# Side-chain replacements in a minibinder against a Chloroflexota carrier domain

The target was a carrier domain-containing protein from Chloroflexota, possibly a single domain of it: MPSQIDQPLVEEIQALLADAMKVPIEMVTADLTFGDLPQWDSLGHMEILMRLEEKYGVEVNAETIARLVSIPEILQFLKENEHE

The starting design was a 94-residue minibinder: SRIVRRLERIVRRVLREYGVTAAGVDEEPDYIIARFIVSAPNVDERTRRRAERELERGLRPLKRRVRRGGRSVRLFVPILDGLLDIAILVRRAR

Folding the sequences together gives this model.
């Protein structure tokens, strides 16, 4: 169950993904993962990572590129770094 | 474009023992992203680090050249879906 505390952040992530991939927001479901849409391919993935870097300060490297392949993984990563 | 052809040439030379496929290019006025997929039967962290080191060495002359024009080169060598999914980002330096 996505908690009520997570819902605003999930919506922010969905909006970021939709804008990065240039797709309607309704195509970005909460369980979307890399490769589920033709627009979330290798290039789209880098567009998403660059936006996560700009908006949330995510360090982009080989580990985060490989880990942040779904909204749950992105959410979990951002929650881990919110304690600052 | 010249930068993209040069990137492809460098990647194929450095990783000549692998199957390298150009996986797409996004060219915009302020950045270029070039992607290359490398397949090999046993891609693991050791392979990733070795490829990363070799690519960093091979890209060094290009990094110096584009830096003179106010651009930077960032190299990423992640493992995605069991493959090295190389991304090279050329953008205007801040």
């Amino acid at each position: 169950m996505p908690s009520q505390i997570d819902q605003p952040l999930v919506e922010e992530i969905q909006a970021l993904l939709a804008d990065a991939m240039k797709v309607p927001i309704e195509m970005v479901t909460a369980d979307l993962t890399f490769g589920d849409l033709p627009q979330w391919d290798s290039l789209g993935h880098m567009e998403i990572l660059m936006r996560l870097e700009e908006k949330y300060g995510v360090e982009v490297n080989a580990e985060t590129i490989a880990r942040l392949v779904s909204i749950p993984e992105i959410l979990q990563f951002l929650k881990e770094n919110e304690h600052e | 474009s010249r930068i993209v052809r040069r990137l492809e040439r460098i990647v194929r030379r450095v990783l000549r023992e692998y199957g390298v496929t150009a996986a797409g290019v996004d060219e915009e006025p302020d950045y270029i992203i070039a992607r290359f997929i490398v397949s090999a039967p046993n891609v693991d962290e050791r392979t990733r680090r070795r490829a990363e080191r070799e690519l960093e060495r091979g890209l060094r002359p290009l990094k110096r050249r584009v830096r003179r024009g106010g651009r930077s080169v960032r190299l990423f060598v992640p493992i995605l879906d069991g493959l090295l999914d190389i991304a090279i980002l050329v953008r205007r330096a801040r």

The site centred on a target helix bearing Ser42, Leu43, Met46, Met50 and the acidic Glu47 and Glu53. Loops supplied Phe34, Asp41, Val60 and Asn61, and another helix added Ala62 and Ile65. The binder faced this surface mainly with its β-strands.

Each variant was compared with its parent, the best design at that point. All structures and changes in binding were computed, and none was checked by experiment.

## The central strands and helix 2

L89F put an aromatic ring on binder strand 4, where leucine had rested against the target's Met50. Relative to the parent, it made the predicted interaction weaker. The variant could not be placed reliably on the target, perhaps because the ring was too bulky for that spot.

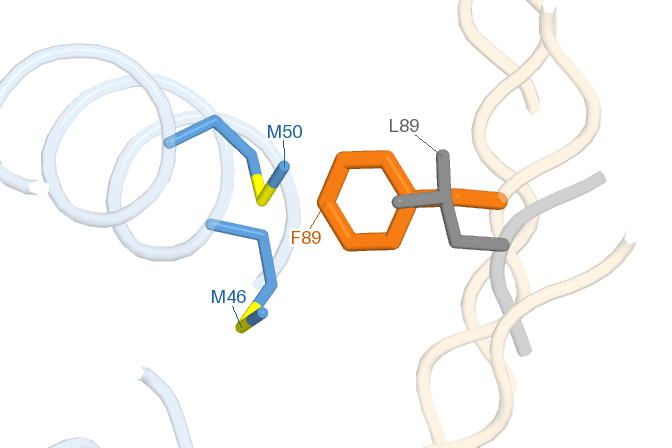
L89F beside target Met46 and Met50, with the old side chain in gray, the new one in orange and target residues in blue. Here and below, any dashes link polar atoms that lie close in one sampled model; the discussion ignores those that don't recur across predictions.

V77N replaced a strand 3 valine that only grazed target Ala62. The predicted consequence was greatly weakened binding, with no dependable model of the complex. So slight a contact hardly explained the loss; asparagine suits β-strands less well than valine and may have unsettled the sheet.

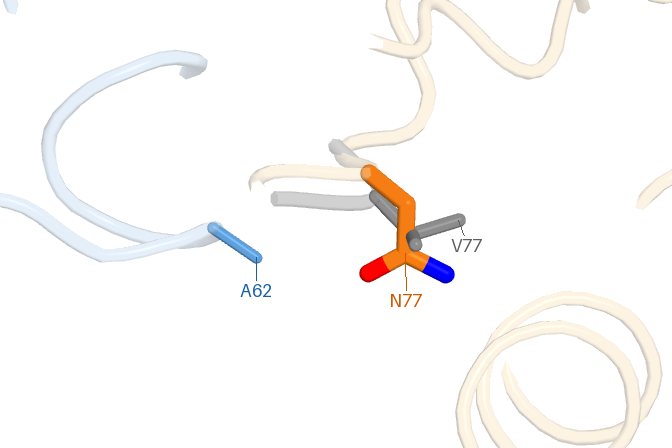
V77N near target Ala62, with the variant laid onto the parent's pose.

A51V enlarged a residue on binder helix 2 that had no lasting contact with the target. It did essentially nothing to predicted binding. Valine also stayed clear of the target, and the replacement was not kept.

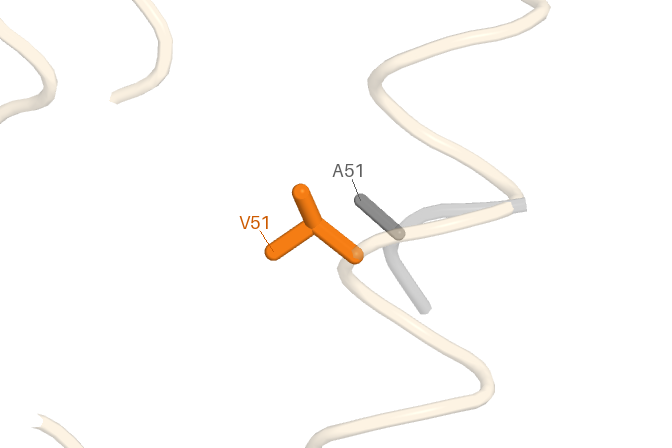
A51V, with no target residue close enough to be drawn.

F76R changed the strand 3 phenylalanine that lay against target Met46, Val60, Asn61 and Ile65. The change badly hurt modelled binding, and no convincing bound arrangement emerged. A flexible, charged side chain was probably a poor substitute for a ring on this largely hydrophobic patch.

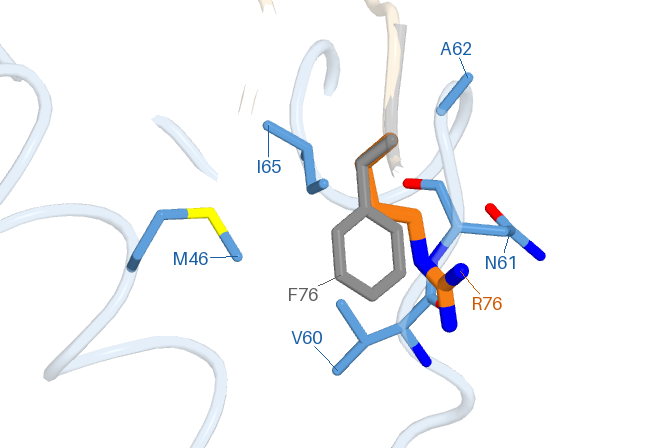
F76R superimposed on the parent's pose, among target Met46, Val60, Asn61, Ala62 and Ile65.

I33E introduced an acid on strand 2, where isoleucine had touched target Leu43, Met46 and Met50. The computed interaction lost strength against the parent. Glutamate still reached Leu43 and Met46 but not Met50. Binder Tyr31 also lost its hydrogen bond to target Glu47, and binder Asp26 no longer lay near that acid. A carboxylate likely fitted poorly among hydrophobic residues with a negative charge close by.

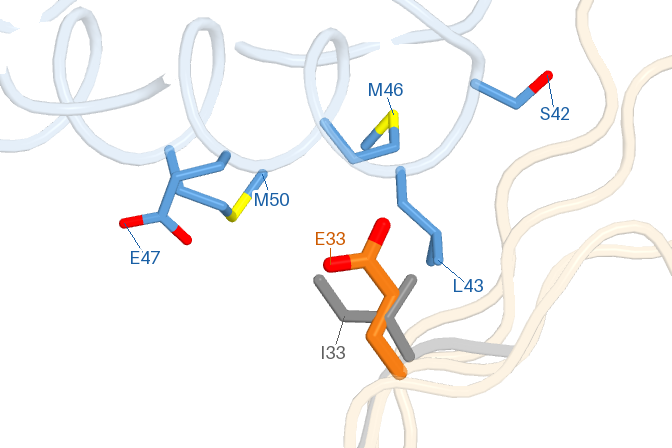
I33E facing target Ser42, Leu43, Met46, Glu47 and Met50.

## The rim of the interface

D81I replaced a binder loop aspartate that just brushed target Phe34. Relative to the parent, it made the predicted interaction much weaker, and the binder's placement became uncertain. The contacts offered no explanation, though aspartate often supports turns that a β-branched residue cannot.

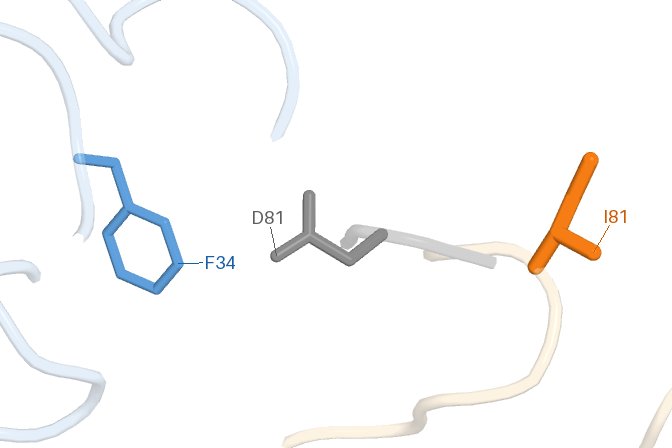
D81I near target Phe34, with the variant overlaid on the parent's pose.

V25A trimmed a strand 1 valine in marginal contact with target Leu43. The predicted result was preserved binding. Alanine made the same faint contact, suggesting that this position contributed little, and the parent was retained.

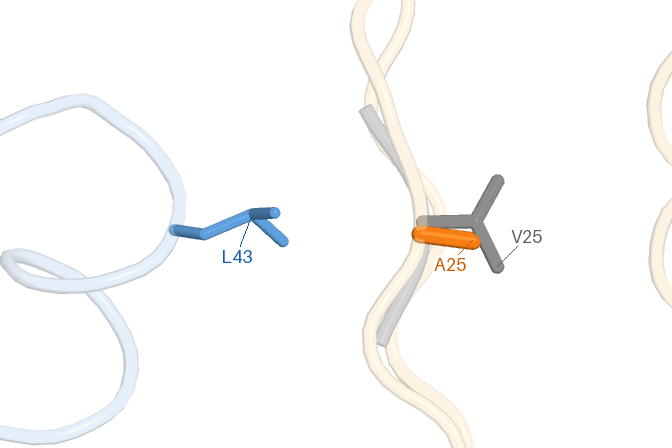
V25A next to target Leu43.

R48W put tryptophan on helix 2 in place of an arginine that leaned on target Ala62. Its effect on computed binding was to reduce it sharply. No trustworthy complex was obtained; the rigid indole may not have fitted where arginine could bend, or the positive charge may have been useful against an acidic target.

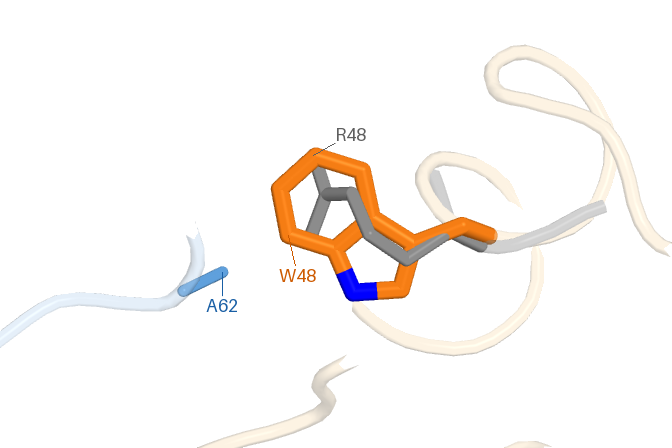
R48W beside target Ala62, shown on the parent's pose.

## The sheet face over Ser42, Met46 and Met50

R35W/F76L changed both the strand 2 arginine lying against target Ser42 and Leu43 and the ring that met target Met46, Val60, Asn61 and Ile65. The double change hurt predicted binding and left the binding mode unresolved. Added bulk at 35 or the missing ring at 76 could have been responsible, but neither replacement was tested alone.

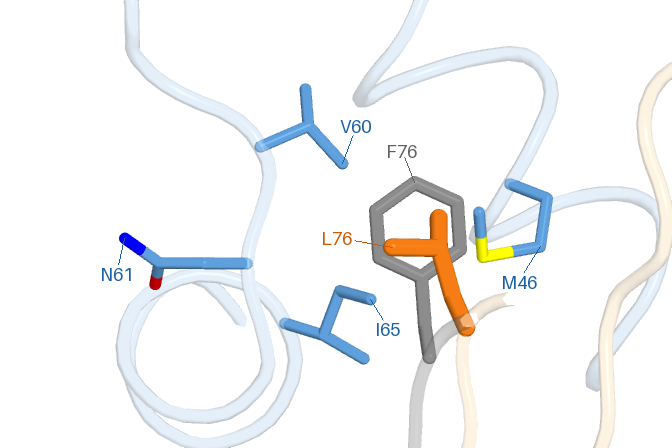
F76L with target Met46, Val60, Asn61 and Ile65.

F76Y added a hydroxyl to that same ring, on the target patch around Met46 and Ile65. The modelled interaction kept about the strength of the parent. Tyrosine held the same contacts, and binder Arg91 gained a salt bridge to target Glu53 without evident benefit. It was not carried forward, but its tolerance suggested that this patch suited an aromatic ring.

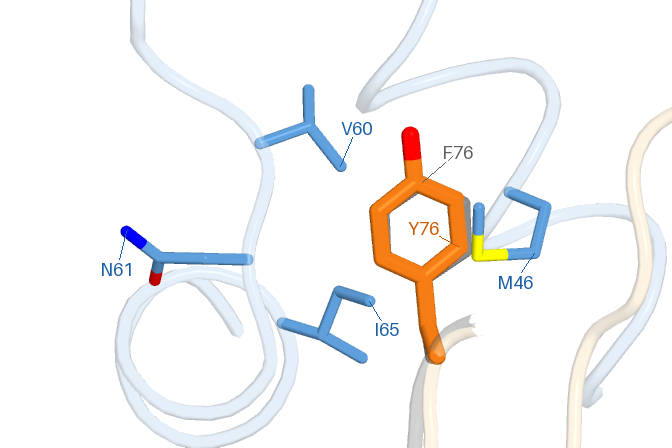
F76Y against target Met46, Val60, Asn61 and Ile65.

V25W/L89D replaced the valine skimming target Leu43 and the leucine on target Met50. Relative to the parent, the pair made the predicted interaction neither stronger nor weaker, and it was not adopted. Binder Trp25 remained peripheral and Asp89 still touched the target methionine, although binder Ile33 no longer did. Position 89 may have been more sensitive to bulk than to polarity, unless the two replacements offset each other.

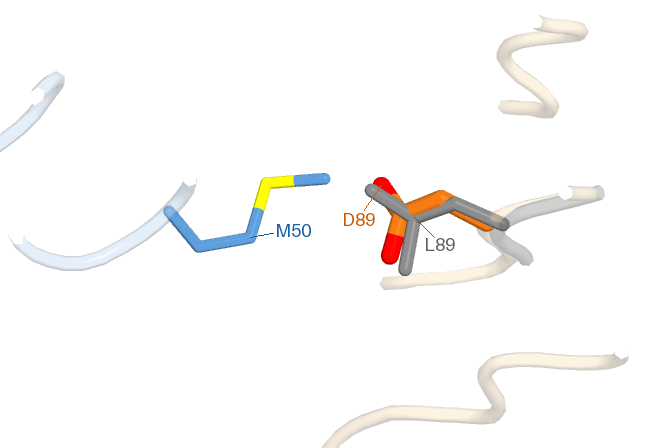
L89D beside target Met50.

R35Q exchanged the arginine on target Ser42 and Leu43 for a shorter, neutral amide. The predicted consequence was greatly strengthened binding, and this variant became the parent. Glutamine kept both contacts and added a hydrogen bond to the backbone of Ser42. Its length and polar tip probably suited the start of the target helix better than the larger arginine or tryptophan.

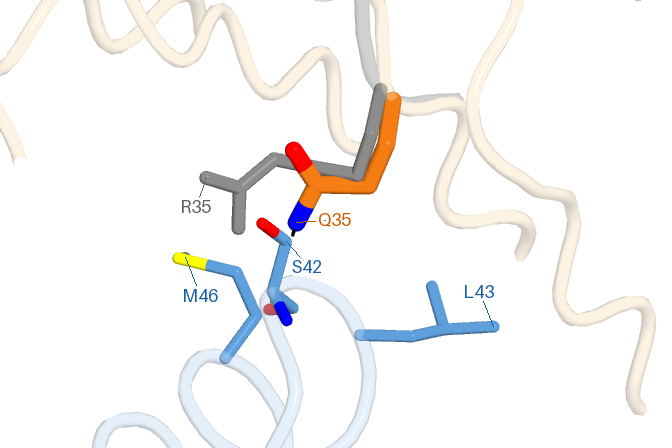
R35Q with target Ser42, Leu43 and Met46.

## Strand 3 and the target loops

P78A/L80R altered two strand 3 residues: a proline touching target Ala62 and Ile65, and a leucine touching target Ile65 and Ala66. The variant improved computed binding over the parent, and both replacements were carried forward. The binder shifted, bringing its Ala78 onto target Phe34 and its Arg80 against target Phe34 and Asp41.

In the new position, binder Gln35 gained hydrogen bonds to target Asp41 and Ser42, and binder Arg74 gained one to the backbone of target Val60. Binder Asp26, Tyr31 and Ile33 gave up packing against target Leu43, Glu47 and Met50, respectively. The added hydrogen bonds and a positive charge near Asp41 plausibly outweighed those losses, but the gain could not be assigned to either replacement.

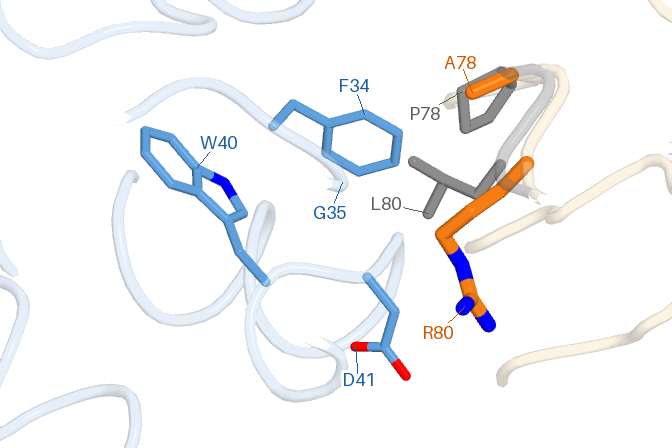
P78A/L80R near target Phe34, Gly35, Trp40 and Asp41, with the old binder laid onto the new pose.

R74F replaced the arginine that now bonded to the backbone of target Val60 and rested on Ile65. The change helped predicted binding and was kept in the next parent. Phenylalanine gave up the hydrogen bond but lay against target Asn61 and Ile65. A ring probably covered this partly hydrophobic surface better, with no charge to strip of water.

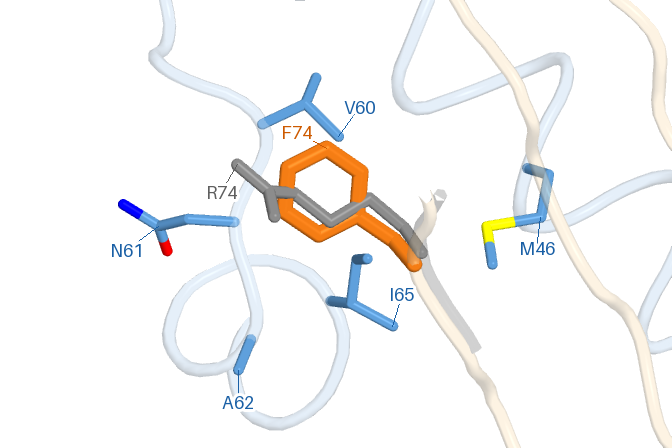
R74F among target Met46, Val60, Asn61, Ala62 and Ile65.

## Around Asp41 and Ser42

D85S shortened and neutralized a strand 4 aspartate that sat against target Ser42, hydrogen-bonded to its backbone and side chain, and lay near the like-charged target Asp41. The predicted interaction lost a great deal of strength against the parent. Serine still bonded to the Ser42 side chain, but not to its backbone. Binder Arg80 moved from target Phe34 to Gly35 and the Leu37 backbone, while binder Ile33 took over from Arg91 in touching target Met50. The carboxylate had likely capped the start of the target helix, a role worth more than any repulsion from Asp41 cost.

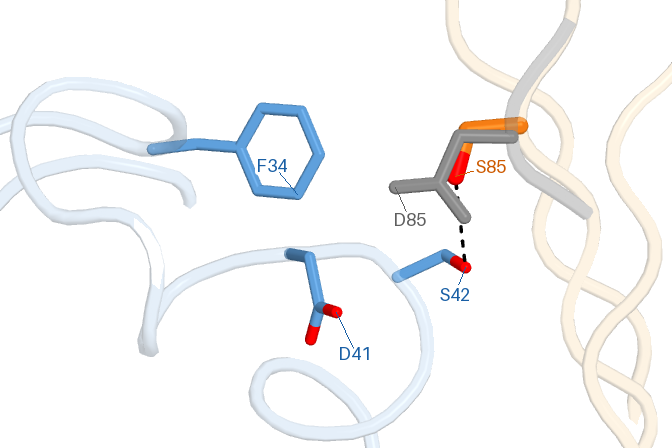
D85S with target Phe34, Asp41 and Ser42.

V25S/R80K changed the valine at the edge of target Leu43 and the arginine on target Phe34 and Asp41. Relative to the parent, it left the predicted interaction about as strong, and was not kept. Binder Ser25 hardly reached the target, Lys80 retained only the Asp41 contact, and binder Arg91 came off target Met50. A positive charge near Asp41 may therefore have mattered more at position 80 than contact with Phe34.

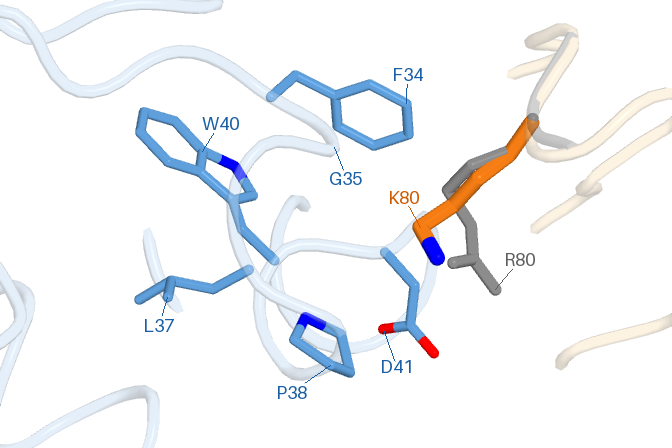
R80K beside target Phe34, Gly35, Leu37, Pro38, Trp40 and Asp41.

## The interface as a whole

The best design carried R35Q/R74F/P78A/L80R. Its interface was modelled with confidence, and it was predicted to bind far better than the starting design.

Its sequence was: SRIVRRLERIVRRVLREYGVTAAGVDEEPDYIIAQFIVSAPNVDERTRRRAERELERGLRPLKRRVRRGGRSVFLFVAIRDGLLDIAILVRRAR

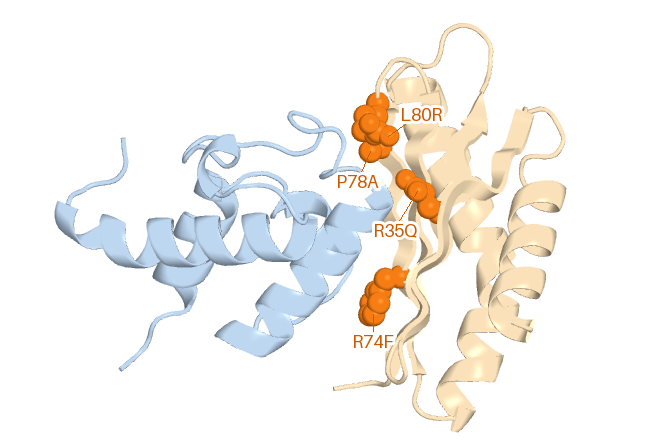
The final complex, with the target in pale blue, the binder in pale orange and the side chains that differ from the start as orange spheres.

The predictions favored a polar anchor at target Asp41 and Ser42, made of glutamine at binder position 35 and aspartate at 85, with a further hydrogen bond from the backbone of binder Ile86. Beside it they favored aromatic rings at binder 74 and 76. Both met target Ile65, and the ring at 76 ended up against target Phe34, Ser42 and His45 as well. A small residue at binder 78 paired with a basic one at 80 suited the target's Phe34 and Asp41. Binder Ile33, Ala87 and Leu89 together covered the hydrophobic strip of target Leu43, Met46 and Met50, and binder Arg91 formed a salt bridge with target Glu53.

Binder positions 25 and 51 tolerated the replacements tried. The predictions argued against an acid at 33, arginine at 76, large rings at 48 or 89, and loss of the carboxylate at 85. They also favored keeping binder Val77 and Asp81, where replacements were costly even though the original residues scarcely met the target.